# Shaping an antibody for an Enterococcus antitoxin

A lone phenylalanine at the end of a helix marks this site on the target, a ribbon-helix-helix antitoxin from Enterococcus faecium. All structures and outcomes here are computed, not measured, and real binding may differ.

Target: MVVNKEKVRKYVTLKIASVEYLEKRAKEEEKTRGKKVTVSELLEELIESDQTIRRAFTNRSVKS

Starting antibody Fv: VH: QVQLQQSGAELVRAGSSVKMSCKASGYISRGILFNWVKQRPGQGLEWIGYILYLLGQTSYNEKFKGKTTLTVDRSSSTAYMQLRSLTSEDAAVYFCARIEVDEDDDHYTPFDSWGQGTTLTVSS VL: DIQMTQTTSSLSASLGDRVTISCRASQDTSNNINWYQQKPDGTVKLLIYYSSNLSSGVPSRFSGSGSGTDYSLTISNLEHEDIATYFCQQNGYNKITFGGGTKLEIK

H: and L: mark the binder's heavy and light chains, each numbered sequentially; target residues have no prefix. Each design mutates the template, the best design so far, which stays unless a replacement is stated.

## Design 1

Q: H:L54 lies against E45 and E48, L:Y93 bonds backbone to backbone with F57, L:Y50 grazes R60 and S61, and L:N31 has no steady partner. Briefly: H:L54F, L:N31D, L:Y50L, L:Y93F and binding?

A: No clear predicted effect. H:F54 keeps only E45, while L:F93 adds N59 and retains the backbone bond, which needs no particular side chain.

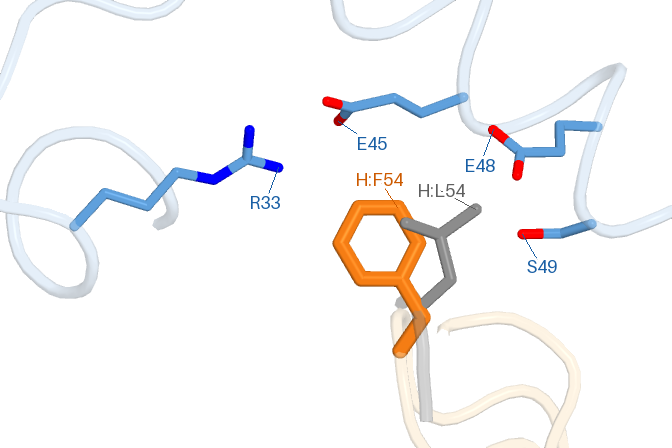
H:L54F (old gray, new orange) with target R33, E45, E48 and S49 (blue). Only one of the repeated predictions is pictured each time, with dashes for its possible hydrogen bonds; the text goes by what most predictions agree on, which may be fewer bonds.

## Design 2

Q: H:L55, in CDR-H2, nestles against L42, E45 and L46, its backbone bonding R25. H:D106 grazes K63. Should H:L55I, H:D106V and the noncontacting L:N31S be considered a gain-of-binding variant?

A: No, it loses predicted binding. No reliable complex emerges, so contacts cannot explain why.

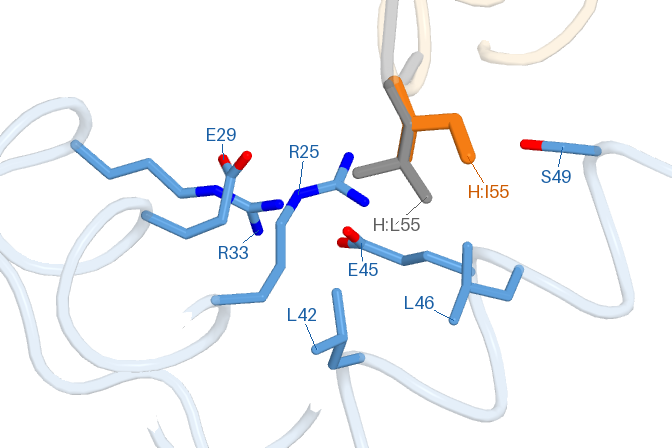
H:L55I with target R25, L42, E45 and L46.

## Design 3

Q: In CDR-H3, H:V101 covers T52, R55 and A56, while H:Y108 lacks steady contact. What would you expect from H:V101G and H:Y108V with H:L55I and H:D106E?

A: Probably much weaker binding, with no dependable placement predicted. Glycine may cost both packing and loop rigidity.

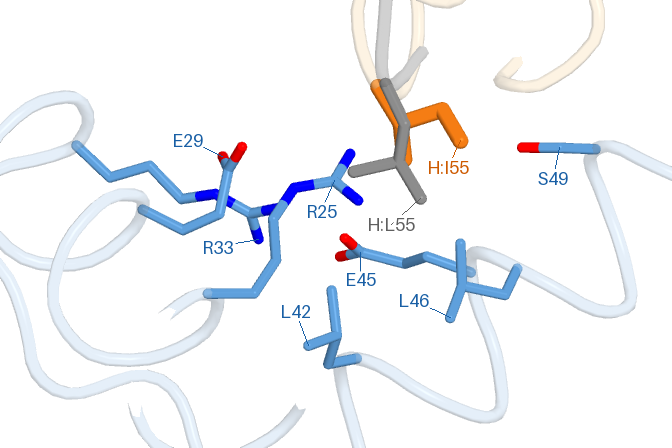
H:L55I with target R25, E29, E45 and L46.

## Design 4

Q: H:D105 skims K63. Would H:D105E, with H:L55Y and H:V101H at those same packing positions, make the binder better?

A: Probably not; it looks far worse, and its placement is uncertain. Aromatic rings may be too bulky against the helix.

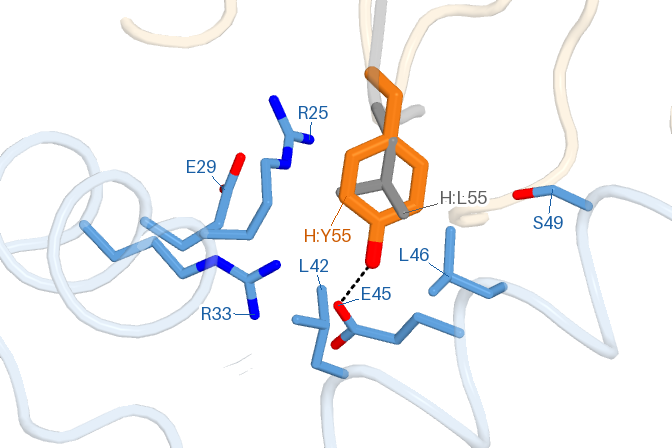
H:L55Y with target R25, L42, E45 and L46.

## Design 5

Q: H:Y50 and L:N91 flank F57, with L:N91 bonding A56's backbone. H:L54 meets E45 and E48; L:N32 brushes T58 through R60. Briefly: H:Y50L, H:L54H, L:N32Y, L:N91F and binding?

A: The prediction is impaired binding. H:H54 hydrogen-bonds E45, but L:F91 offers A56, F57 and R60 only packing. Its missing bond may matter, as may one lost between H:Q57 and S49.

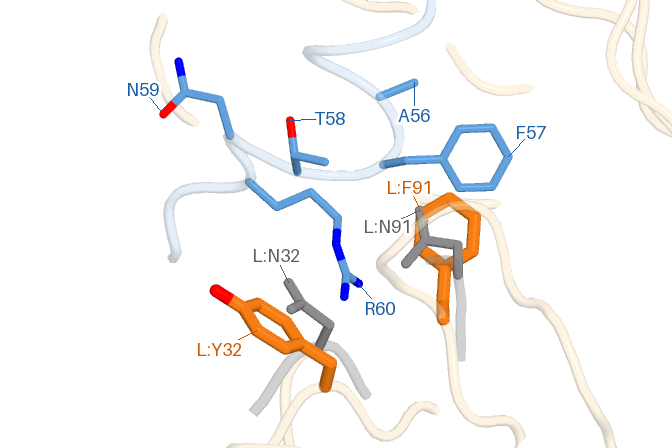
L:N32Y and L:N91F with target A56 through R60.

## Design 6

Q: H:G31, in CDR-H1, just reaches T52. Should H:G31R be considered a gain-of-binding variant?

A: Yes, it gains predicted binding and becomes the template. The arginine lies along E48 and forms a salt bridge with it, probably exploiting a negative charge that glycine cannot engage.

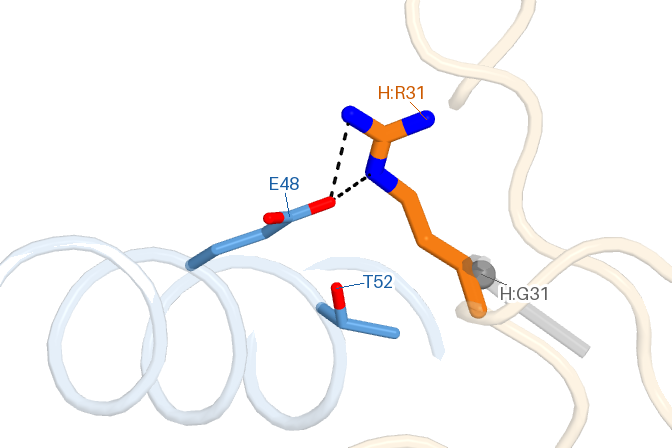
H:G31R with target E48 and T52.

## Design 7

Q: H:L52 covers S49, T52 and I53, with H:L54 and H:L55 nearby around E45. H:D106 now pairs with R55. What would you expect from H:L52G, H:L54I, H:L55M and H:D106N?

A: Weaker binding is expected. H:I54 and H:M55 keep similar contacts, but H:G52 loses hold of the helix and H:N106 drops the salt bridge. Either loss could be responsible.

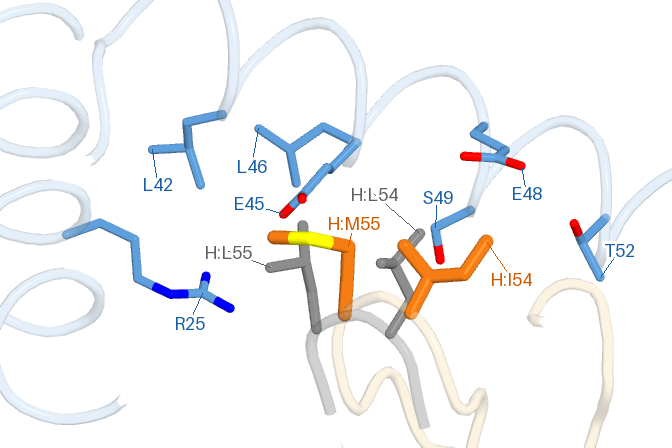
H:L55M and H:L54I with target R25, E45, L46, E48 and S49.

## Design 8

Q: H:L33 touches A56 and F57, H:Q57 bonds S49, L:Y93 bonds F57's backbone, and L:T29 has no steady partner. Would H:L33F, H:Q57R, L:T29L and L:Y93N make the binder better?

A: Probably, yes; the prediction makes this the template. H:F33 spreads across T52, I53, A56 and F57, and H:R57 keeps S49 while adding I53. L:N93 preserves the backbone bond, and L:L29 grazes N59. Fuller coverage of this hydrophobic face plausibly helps, though no mutation is isolated.

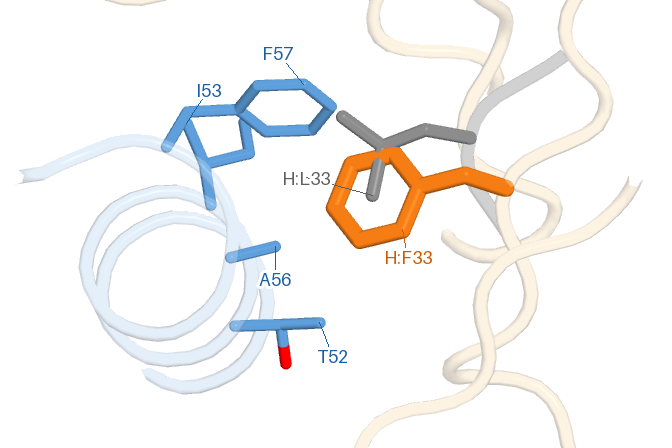
H:L33F with target T52, I53, A56 and F57.

## Design 9

Q: H:R31 pairs with E48, H:Y50 rests on F57, and L:Y50 skims R60 and V62. What would H:R31Y, H:Y50N and L:Y50W do to binding, if anything?

A: They are predicted to weaken it greatly. L:W50 leans on R60, but H:Y31 offers E48 a hydrogen bond without charge pairing, and H:N50 hardly reaches F57. Those losses probably contribute.

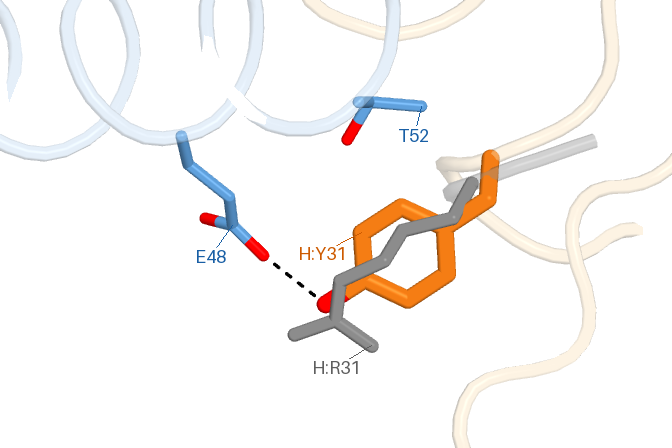
H:R31Y with target E48 and T52.

## Design 10

Q: H:F33 and H:Y50 border F57, H:L55 meets E29, E45 and L46, and H:R57 holds S49 and I53. Is combining H:F33M, H:Y50F, H:L55P and H:R57S a gain?

A: No, predicted binding falls sharply. There is no trustworthy complex to inspect, though proline could distort CDR-H2.

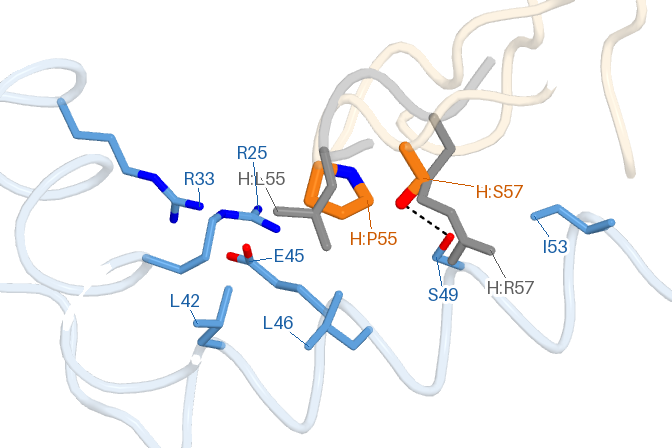
H:L55P and H:R57S with target E45, L46, S49 and I53.

## Design 11

Q: H:L52 spans S49, T52 and I53, and L:N91 bonds A56. H:Y108 brushes R60, and L:D28 brushes N59. What would you expect from H:L52T, H:Y108G, L:D28T and L:N91W?

A: Much weaker modelled binding. H:T52 retains only I53, H:G108 and L:T28 disengage, and L:W91 meets A56 and F57 without the hydrogen bond. Thinner packing and that missing bond are plausible causes.

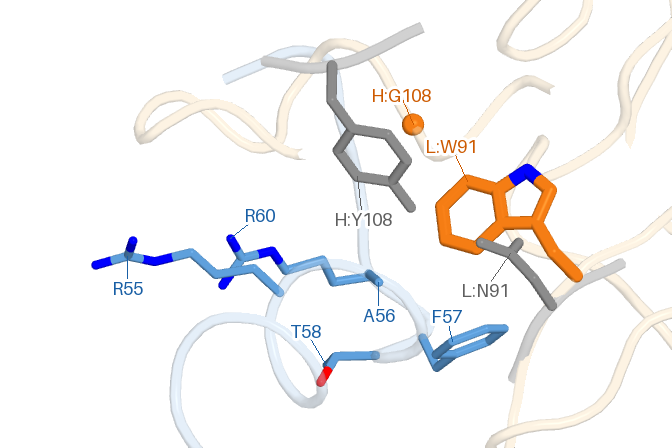
L:N91W and H:Y108G with target A56, F57 and R60.

## Design 12

Q: H:R30 forms salt bridges with E45 and E48, and H:R31 with E48. H:H107 and L:S30 graze R60. Would H:R30D, H:R31H, H:H107E and L:S30G make the binder better?

A: Probably not; it looks worse. H:D30 loses contact and H:H31 trades the salt bridge for a hydrogen bond, while the others stay peripheral. This acidic patch seems to prefer positive partners.

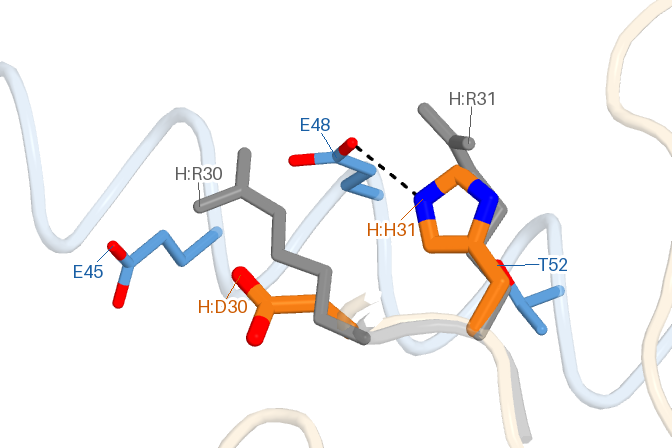
H:R31H and H:R30D with target E45, E48 and T52.

## Design 13

Q: H:E103 bonds R55 through its backbone, H:T109 now lacks steady contact, and L:N91 holds A56 and F57. Briefly: H:E103F, H:T109D, L:N91Q and binding?

A: Predicted binding improves, making this the template. H:F103 lies over Q51, T52 and R55, H:D109 forms salt bridges with R55 and R60, and L:Q91 preserves asparagine's contacts. Added packing and charge pairing may both help.

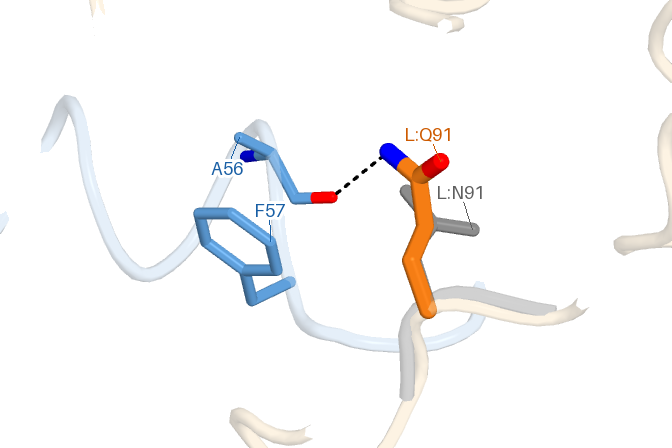
L:N91Q with target A56 and F57.

## Design 14

Q: L:S51, in CDR-L2, makes no lasting target contact. Should L:S51A be considered a gain-of-binding variant?

A: No, predicted binding is about the same. Alanine also sits clear of the target, which probably explains the indifference.

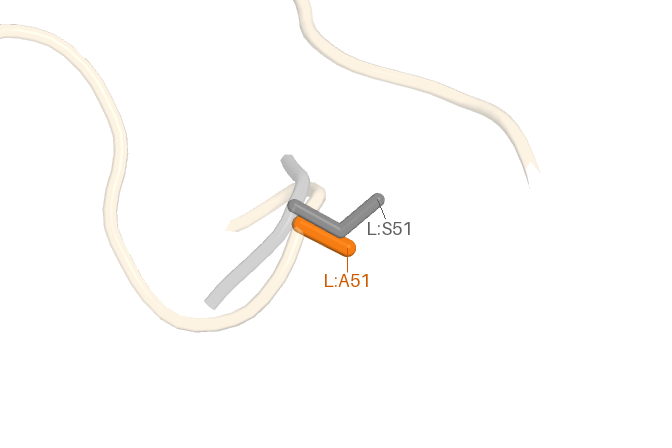
L:S51A, with no target residue close enough to draw.

## Design 15

Q: H:R30 pairs with E45 and E48, H:D102's backbone bonds R55, H:F103 covers Q51, T52 and R55, and L:D28 skims N59. What would you expect from H:R30G, H:D102Y, H:F103I and L:D28N?

A: Weaker predicted binding. H:Y102 and L:N28 keep their contacts, so the likelier causes are H:G30, which loses the salt bridges, and H:I103, which merely brushes R55.

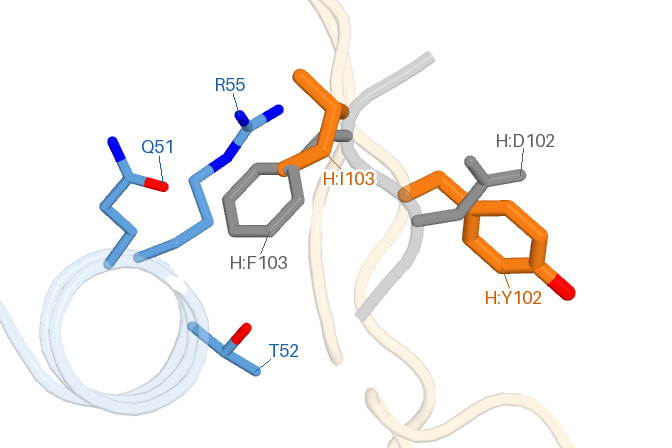
H:F103I and H:D102Y with target Q51, T52 and R55.

## What this target wants

Design 13 is the best overall, predicted to be far better than the start. It carries H:G31R, H:L33F, H:Q57R, H:E103F, H:T109D, L:T29L, L:N91Q and L:Y93N.

Final sequence: VH: QVQLQQSGAELVRAGSSVKMSCKASGYISRRIFFNWVKQRPGQGLEWIGYILYLLGRTSYNEKFKGKTTLTVDRSSSTAYMQLRSLTSEDAAVYFCARIEVDFDDDHYDPFDSWGQGTTLTVSS VL: DIQMTQTTSSLSASLGDRVTISCRASQDLSNNINWYQQKPDGTVKLLIYYSSNLSSGVPSRFSGSGSGTDYSLTISNLEHEDIATYFCQQQGNNKITFGGGTKLEIK

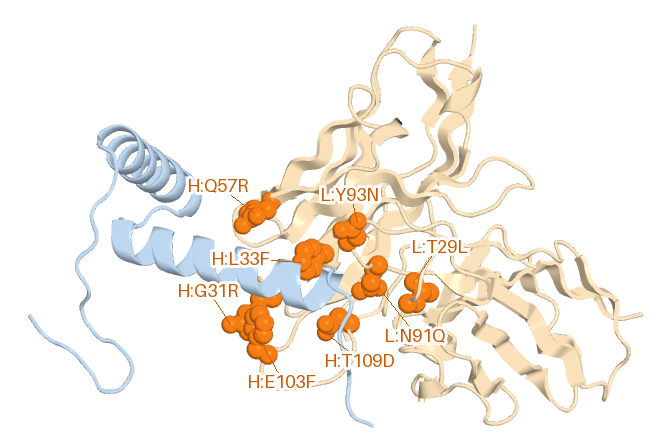
The final complex, with target pale blue, binder pale orange and mutated side chains as orange spheres.

The predictions favor matched charges around a hydrophobic center: arginines at H:30 and H:31 for the E45 and E48 patch, and aspartate at H:109 for R55 and R60. They favor aromatic H:F33 and H:Y50 around F57, with H:L52, H:L55, H:V101 and H:F103 covering the helix, and an amide at L:91 to bond A56's backbone.

They disfavor designs that remove those arginines, shrink H:52, replace H:L55 or H:V101, or put an aromatic ring at L:91. Among the gains only H:G31R is tested alone, so the other preferences are inferred from combinations.